# Designing a minibinder against Streptomyces DsbA

A leucine near the start of a helix, just past a short loop, is the most distinctive feature of this site: a greasy side chain with acidic residues on either side. It belongs to the disulfide bond formation protein DsbA from Streptomyces, a member of a family that introduces disulfide bonds into other proteins. The sequence used may be a single domain.

Target sequence: MSEANPRPVLLEIWCDLQCPDCRSALEDLHALRARYGGALEIQLRHFPLEKHKYAFAAAQAAEEAAVQGRAWPYVEALLARVEELASRGEDVLVETARDLGLDAGELETSLIDGRHILVVDTDQAEGKAMRIAGTPTYVVGGQVLDGSKSQEGLRERIEQAVDGLLGRGPGA

Starting binder, an 84-residue minibinder: RRRRYRRRRLRRRQGVEVPGEQREILRERFYISPDDTLEAFEDDGDTFYRLRRRSRRGNIFEQIFEIDDRGRITPISLDIYENQ

This is the structural model for those sequences.
């Protein structure tokens, strides 16, 4: 009732876009968006793992897709192709942009000129400073919820944290 | 070995804040926030840039990079100063 609207709860998902476990997380992300709507903001944070040859480039491509206004559609389409990305490399990044009607030429140029390198580097550095060890890892309300070994029960733990921050208990 | 020594030296270099017009060009090209600090300095005849910015968590990032004559960024180093 104050003059300011309540700020949405921020849920970060730390993701490697060549990681099949991050593809598996999409179902939970869809469910969380459906449950909380505008009360929850889901933010992608880049955590490209060094073992995944194209993950850093994929993060750069996702940043360019965000500039073009299609961040999440691009990320989801790319994760659906995670095996192709692993085998065919950067061609998949450009093809995915083209398939979504983005400016694929500009996206390809952005991978060449490195315009998004600095942002991806800072995400990765911050994730390491937070001791994030794998992907996907969720961060909400200061809690680090690591899904890299198992995602079992993870959505429920995220919901409990979000509900607590919104003042919505699971009932007594 | 030689690159590690240079990176330490570059971190210590004093920079000059990039002038407003050039800063705006770089901001637009490389999506640098108006609140960020961007400096330039020279080492052995090469020009380097230092970008300093604060994360939502209050961490300070300091990145040193080059821009080649085709406008491509080459990252050199990144330091993070946690909390506050």
């Amino acid at each position: 009732m104050s003059e300011a609207n309540p700020r949405p709860v921020l849920l970060e998902i730390w993701c490697d876009l060549q990681c099949p476990d991050c593809r598996s997380a999409l179902e939970d992300l869809h469910a969380l968006r459906a449950r909380y709507g505008g009360a929850l903001e889901i933010q992608l944070r880049h955590f490209p793992l060094e073992k995944h040859k194209y993950a850093f480039a994929a993060a750069q491509a996702a940043e360019e897709a965000a500039v073009q206004g299609r961040a999440w559609p691009y990320v989801e389409a790319l994760l659906a192709r995670v095996e192709e990305l692993a085998s065919r490399g950067e061609d998949v990044l450009v093809e995915t942009a083209r398939d979504l009607g983005l400016d694929a030429g500009e996206l390809e140029t952005s991978l060449i000129d490195g315009r998004h390198i600095l942002v991806v580097d800072t995400d990765q550095a911050e994730g390491k400073a937070m001791r994030i060890a794998g992907t996907p890892t969720y961060v909400v309300g200061g809690q680090v919820l690591d899904g890299s070994k198992s995602q079992e029960g993870l959505r429920e733990r995220i919901e409990q944290a979000v509900d607590g921050l919104l003042g919505r208990g699971p009932g007594a | 070995r030689r690159r590690r020594y240079r990176r330490r030296r570059l971190r210590r270099r004093q920079g000059v804040e990039v002038p407003g017009e050039q800063r705006e060009i770089l901001r637009e090209r490389f999506y640098i926030s108006p609140d960020d600090t961007l400096e330039a300095f020279e080492d052995d005849g090469d020009t380097f840039y230092r970008l300093r910015r604060r994360s939502r968590r209050g961490n300070i990032f300091e990145q040193i990079f080059e821009i080649d004559d085709r406008g491509r960024i080459t990252p050199i180093s990144l330091d993070i100063y946690e909390n506050q």

The leucine is target Leu118. Around it lie Ile117, Asp113, Asp121 and Thr122, with Ala125, Glu126 and Met130 further along the helical surface and Glu12 and Arg45 on nearby strands. The binder covered this site mainly with its strands 2 to 4, plus Phe30 at its second helix and Tyr31 in the loop that follows.

Every structure and every ranking below was computed, and no experiment stands behind them. Each step changed the template, meaning the best design so far, and a replacement was carried forward only if the result ranked better.

## L78T

This step replaced Leu78, on binder strand 4, with threonine. The variant was predicted to bind more weakly, so the template stayed as it was. Leu78 had rested against target Asp121, Thr122 and Ala125, whereas Thr78 made only light contact with Asp121 and Ala125. The smaller side chain probably covered too little of this surface.

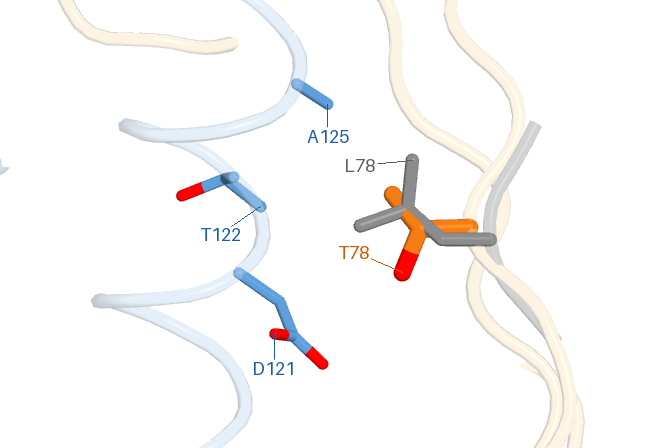
Close-up of L78T beside target Asp121, Thr122 and Ala125, with the old side chain in gray, the new one in orange and the target's residues in blue. Dashes in these pictures mark polar contacts in a single prediction; the text counts only contacts that most of the models share.

## F61I

Phe61, on binder strand 3, became isoleucine. The replacement was predicted to be harmless, ranking level with the template, which was kept. Both side chains lay against target Thr122 and Glu126. Isoleucine is not aromatic but is still bulky and hydrophobic, which may be enough here.

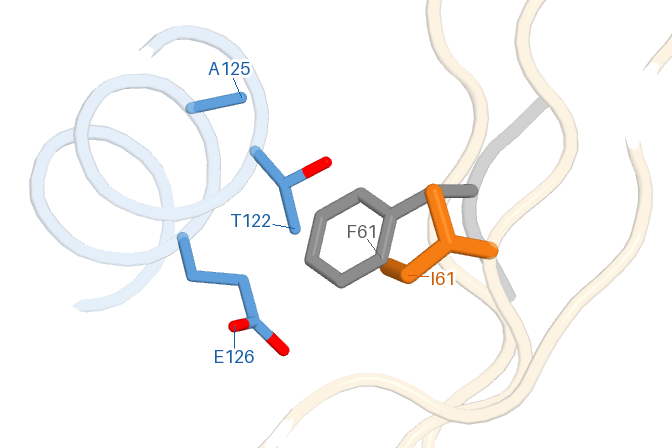
Close-up of F61I beside target Thr122, Ala125 and Glu126.

## R53M, Q63S and I80L

Three binder strand residues changed together: Arg53 to methionine, Gln63 to serine and Ile80 to leucine. The set ranked worse, and the template was retained. Arg53 and Gln63 had each used their side chains to hydrogen-bond to the backbone of target Leu118. Met53 touched Leu118 only through packing, Ser63 scarcely reached it, and Leu80 held no lasting contact. Loss of polar reach toward Leu118 is a plausible reason, though the three effects cannot be separated.

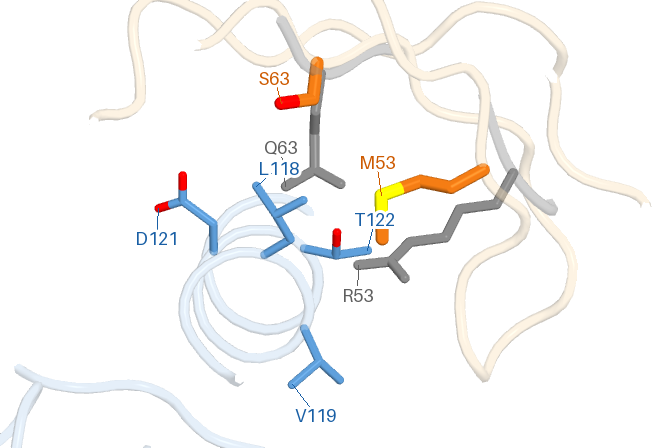
Close-up of R53M and Q63S beside target Leu118, Val119, Asp121 and Thr122.

## F65W

Phe65, on binder strand 3, was exchanged for tryptophan. This single replacement was expected to reduce affinity greatly, and the template did not change. Both aromatic side chains lay against target Leu118, so the contacts do not explain the drop. Tryptophan's larger size may have suited the space poorly.

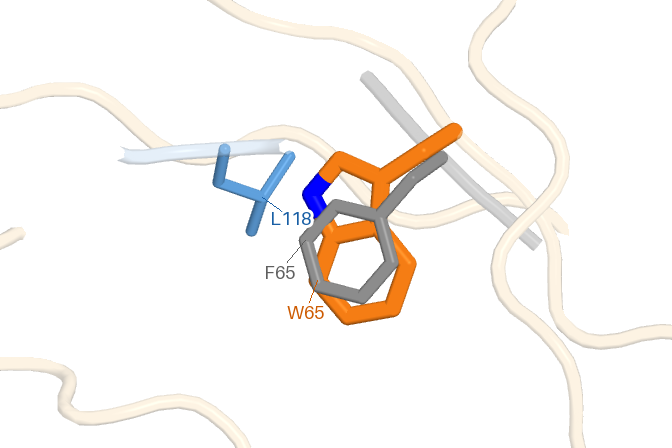
Close-up of F65W beside target Leu118.

## L51I, R56W and I73D

This step combined Leu51 to isoleucine on strand 2, Arg56 to tryptophan in a loop and Ile73 to aspartate on strand 4. Together they were predicted to be very harmful, and the template stood. Before the change, Leu51 had brushed target Leu118, Arg56 had sat against Leu10, and Ile73 had packed on Leu118 while its backbone bonded to that of Asp113. The variant's placement was too uncertain for new contacts to be read. One likely problem is the negative charge of Asp73 near target Asp113, but no single replacement can be blamed.

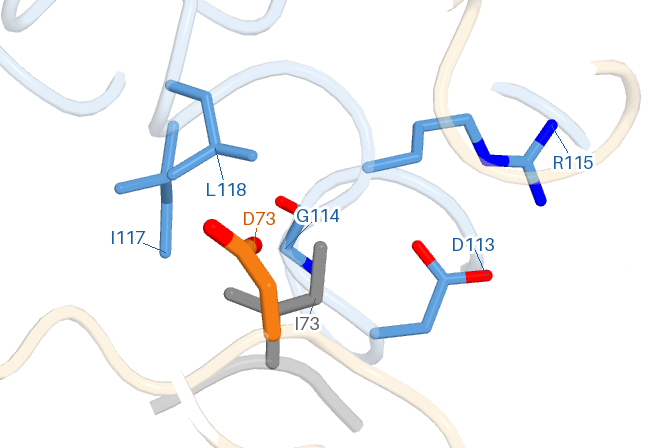
Close-up of I73D, with the variant laid onto the earlier design's pose, beside target Asp113, Gly114, Arg115, Ile117 and Leu118.

## F30L, Q63T and R72N

Here Phe30 at helix 2 became leucine, Gln63 on strand 3 became threonine and Arg72 on strand 4 became asparagine. The trio ranked far worse than the template, which was kept. Phe30 had packed against target Arg115, which Leu30 only grazed. Thr63 still met Leu118 but lost the hydrogen bond to its backbone. Asn72 stayed beside Asp113 but no longer covered Ile112. Asparagine also lacks arginine's positive charge, a possible cost next to an aspartate, though the shares of the three remain unknown.

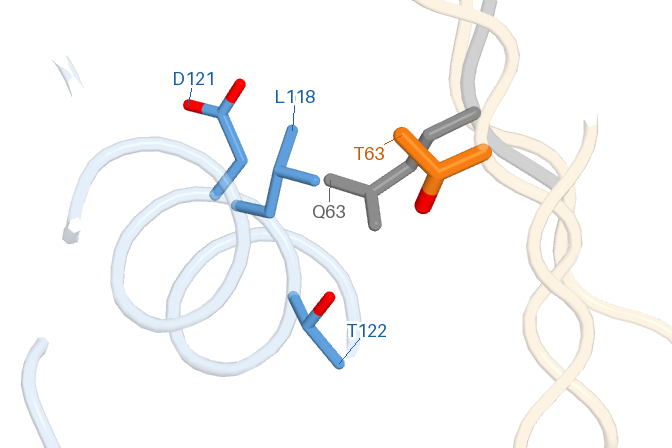
Close-up of Q63T beside target Leu118, Asp121 and Thr122.

## Y31F, R72A and P75T

Tyr31 in the loop became phenylalanine, while Arg72 and Pro75, both on strand 4, became alanine and threonine. This combination was predicted to bind much more weakly, leaving the template in place. Phe31 kept Tyr31's contacts with target Val67, Arg115 and His116. Ala72, however, made only faint contact with Ile112 and Asp113, and Thr75 gave up packing on Ile117 for a hydrogen bond to Asp121. The loss of arginine's size and charge may have contributed, but the step does not isolate it.

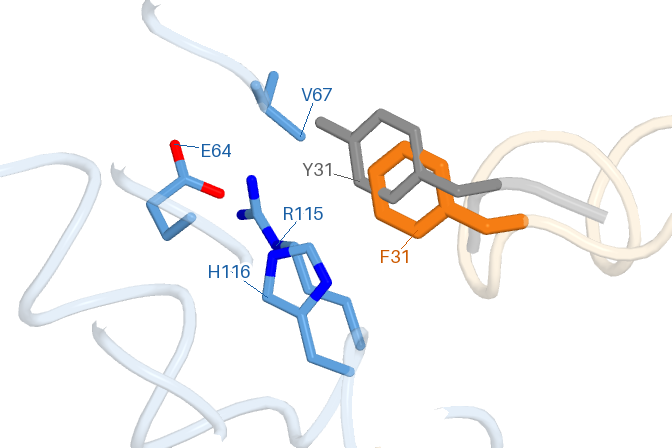
Close-up of Y31F beside target Glu64, Val67, Arg115 and His116.

## Y31V

Tyr31 was changed again, this time alone and to valine. The variant ranked worse, so the template kept its tyrosine. Tyr31 had spread across target Val67, Arg115 and His116; Val31 managed only slight contact with His116. Valine is probably too small to span this patch.

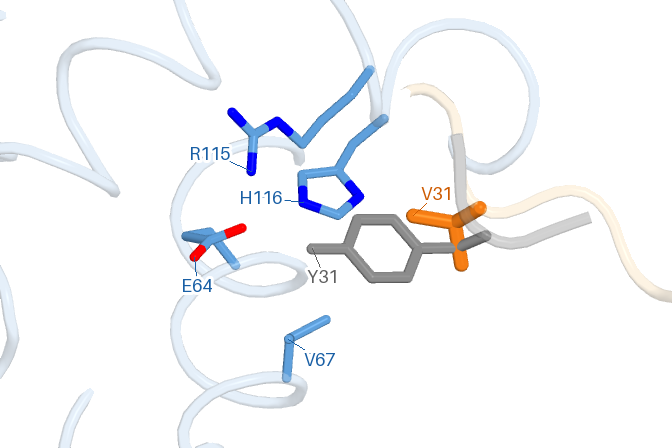
Close-up of Y31V beside target Glu64, Val67, Arg115 and His116.

## R56Q, F61Y and L78I

Arg56 in the loop became glutamine, Phe61 on strand 3 became tyrosine and Leu78 on strand 4 became isoleucine. As a group they were expected to reduce affinity strongly, and the template was unchanged. Gln56 lost the packing on target Leu10 and made only weak contact nearby. Tyr61 still covered Thr122 and Glu126, and Ile78 kept Asp121 and Ala125 but not Thr122. Elsewhere, binder Ser55 and Asn59 lost their hydrogen bonds to Glu126. That loss may matter, but its source is unclear from this step.

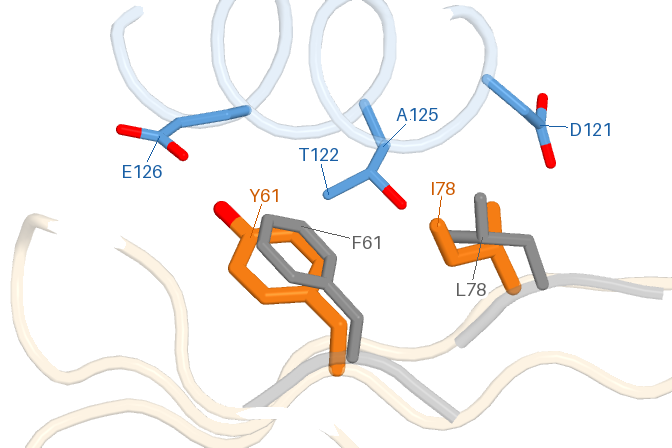
Close-up of L78I and F61Y beside target Asp121, Thr122, Ala125 and Glu126.

## I73L

Ile73, on binder strand 4, was replaced by leucine. It was predicted to bind more tightly, and the design with Leu73 became the new template. The backbone hydrogen bond with target Asp113 was preserved. Ile73 had packed on Leu118 alone, while Leu73 also reached Gly114 and Ile117. The differently branched side chain probably spread better over this hydrophobic patch.

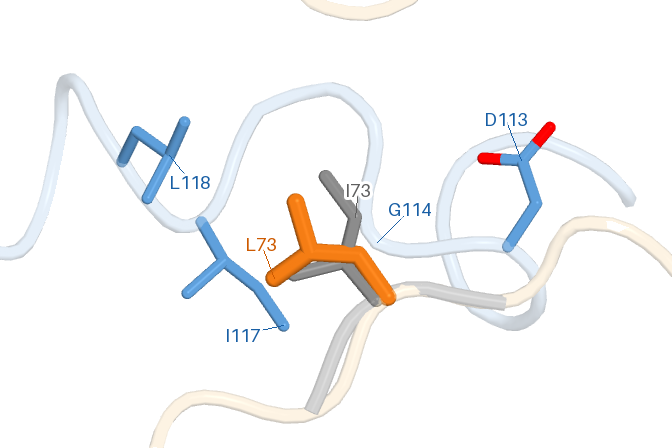
Close-up of I73L beside target Asp113, Gly114, Ile117 and Leu118.

## F30H, F65Q and E82Y

On the Leu73 template, Phe30 became histidine, Phe65 glutamine and Glu82, on strand 4, tyrosine. The set ranked far worse and was dropped. Phe30 had covered target Gly114 and Arg115, Phe65 had met Leu118, and Glu82 had lain against Ala129. No dependable placement was predicted for the variant, so its contacts cannot be compared. Replacing two hydrophobic aromatics with more polar side chains is a likely weakness, though the effects are joined.

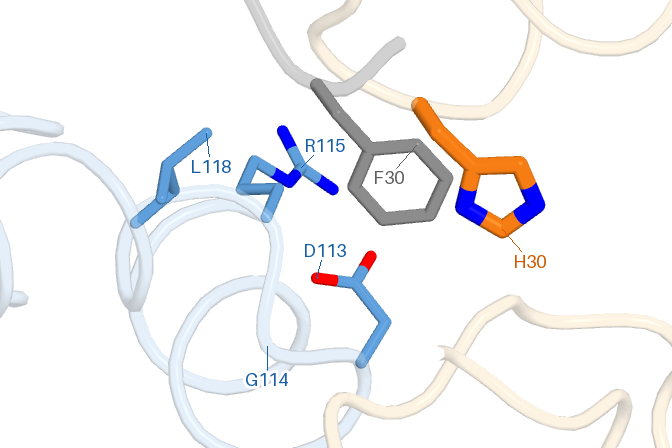
Close-up of F30H beside target Asp113, Gly114, Arg115 and Leu118.

## F61Y

Phe61 became tyrosine once more, now as the only change. It was predicted to be very harmful, and the template retained Phe61. Tyr61 still packed on target Thr122 and Glu126 and added a hydrogen bond to Glu126. Meanwhile, binder Ser55 and Asn59 lost theirs to the same glutamate. The added hydroxyl may have disturbed an arrangement that already satisfied Glu126.

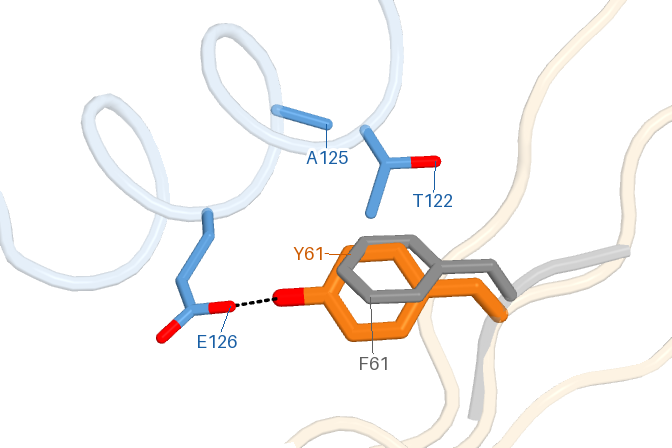
Close-up of F61Y beside target Thr122, Ala125 and Glu126.

## R57Y, P75L and L78T

Arg57 in the loop became tyrosine, and on strand 4 Pro75 became leucine and Leu78 became threonine. The combination was expected to enhance affinity, and all three replacements joined Leu73 in the new template. Tyr57 exchanged a salt bridge with target Glu12 for a hydrogen bond and kept its packing on Glu126 and Met130. Leu75 touched Asp121 as well as Ile117, and Thr78 hydrogen-bonded to Asp121. Tyrosine also brought no positive charge of its own toward Arg45, which may have helped. Since L78T alone had ranked worse on the starting design, the gain belongs to the set.

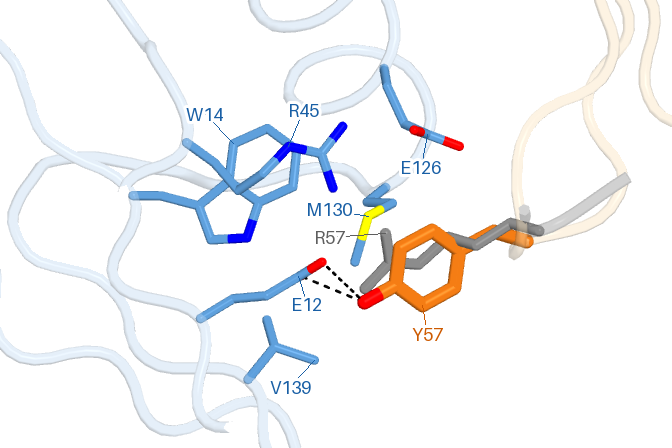
Close-up of R57Y beside target Glu12, Trp14, Arg45, Glu126, Met130 and Val139.

## L75Y

The new Leu75 was replaced by tyrosine. This ranked worse, and the template held on to leucine. Leu75 had packed on target Ile117 and Asp121, but Tyr75 kept no stable contact. Binder Ile32 also lost its packing on Leu118. The larger, more polar side chain probably fitted this spot less well.

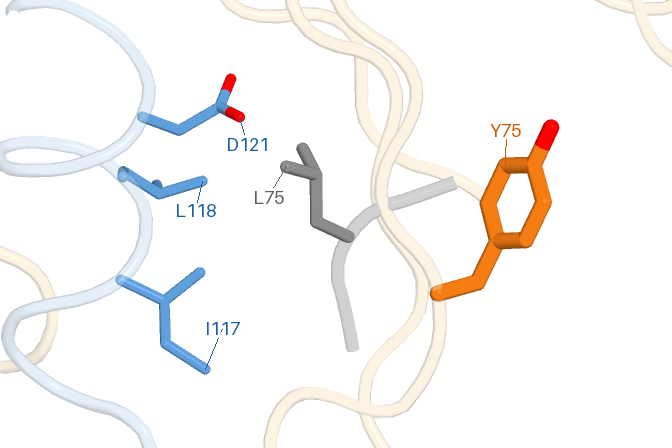
Close-up of L75Y beside target Ile117, Leu118 and Asp121.

## F61I, T74I and I80V

Phe61 became isoleucine again, together with Thr74 to isoleucine and Ile80 to valine on strand 4. The predictions put this set level with the template, which was kept. Ile61 touched target Thr122 and Glu126 more lightly than Phe61 had, residue 74 made no lasting contact in either form, and Val80 still packed on Ala125 and Ala129. Keeping a hydrophobic side chain at 61 and 80 may explain the tolerance.

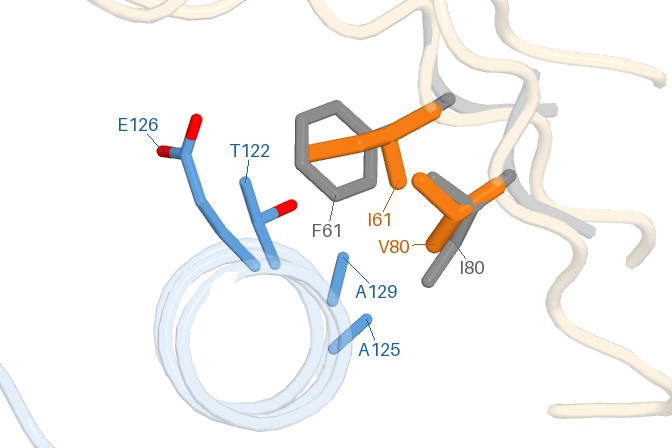
Close-up of F61I and I80V beside target Thr122, Ala125, Glu126 and Ala129.

## Y31W, I80T and E82D

Tyr31 became tryptophan, Ile80 threonine and Glu82 aspartate. Together they were predicted to be harmless but no improvement, so the template stayed. Trp31 kept target Val67 and His116 and exchanged Arg115 for Val119. Thr80 touched Ala125 and Ala129 only lightly, and Asp82 lost a contact that was already slight. Another large aromatic at 31 probably preserved much of the coverage there.

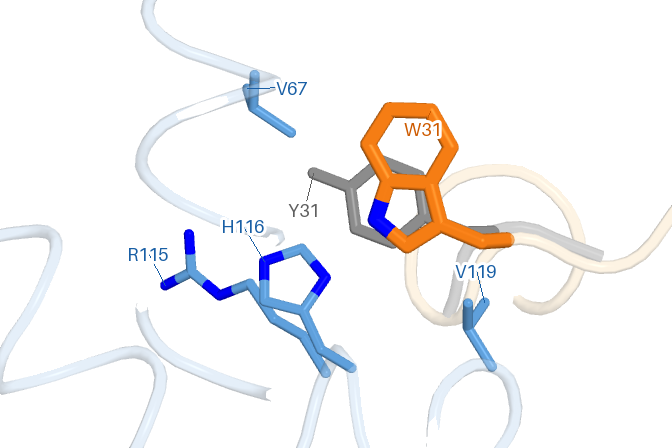
Close-up of Y31W beside target Val67, Arg115, His116 and Val119.

## The best design

The best design carried I73L, R57Y, P75L and L78T, and ranked far better than the starting binder.

Final binder sequence: RRRRYRRRRLRRRQGVEVPGEQREILRERFYISPDDTLEAFEDDGDTFYRLRRRSRYGNIFEQIFEIDDRGRLTLISTDIYENQ

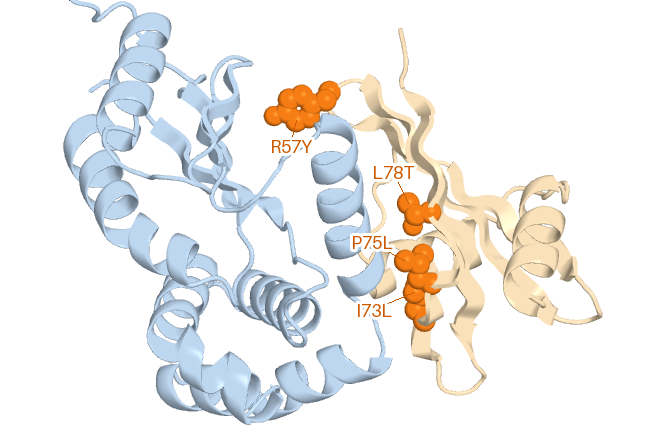
The whole final complex, with the target in pale blue, the binder in pale orange and the side chains that differ from the start shown as orange spheres.

## What this target wants from a binder

The predictions favor a hydrophobic core over target Ile117 and Leu118. Leucine at binder position 73 has the clearest support, since it ranked better as a lone change. Phenylalanine is favored at 65, where even tryptophan ranked far worse. At 75, leucine is preferred to tyrosine; its advantage over proline was seen only within a set.

Position 31 calls for a broad aromatic across Val67 and His116. Valine was too little, tryptophan was tolerated in a set, and phenylalanine remains unresolved. Phenylalanine is also the safer choice at 30, although its replacements were tested only in groups.

Near Glu126, position 61 should be hydrophobic: phenylalanine or isoleucine, not tyrosine. Ser55 and Asn59, which hydrogen-bond to Glu126, were never replaced and are sensible to keep. At 57, tyrosine suits the space between Glu12 and Met130, with the caution that it was tested only in combination. Threonine at 78 is likewise favored only alongside its partners.

Polar reach still matters at the edges. Gln63 can bond to the backbone of Leu118, and Arg72 sits beside Asp113; sets that altered either ranked worse, without proving the cause. Position 80 appears more forgiving. The main things to avoid are small side chains at 31, extra bulk at 65, a hydroxyl at 61 and, more tentatively, a negative charge at 73.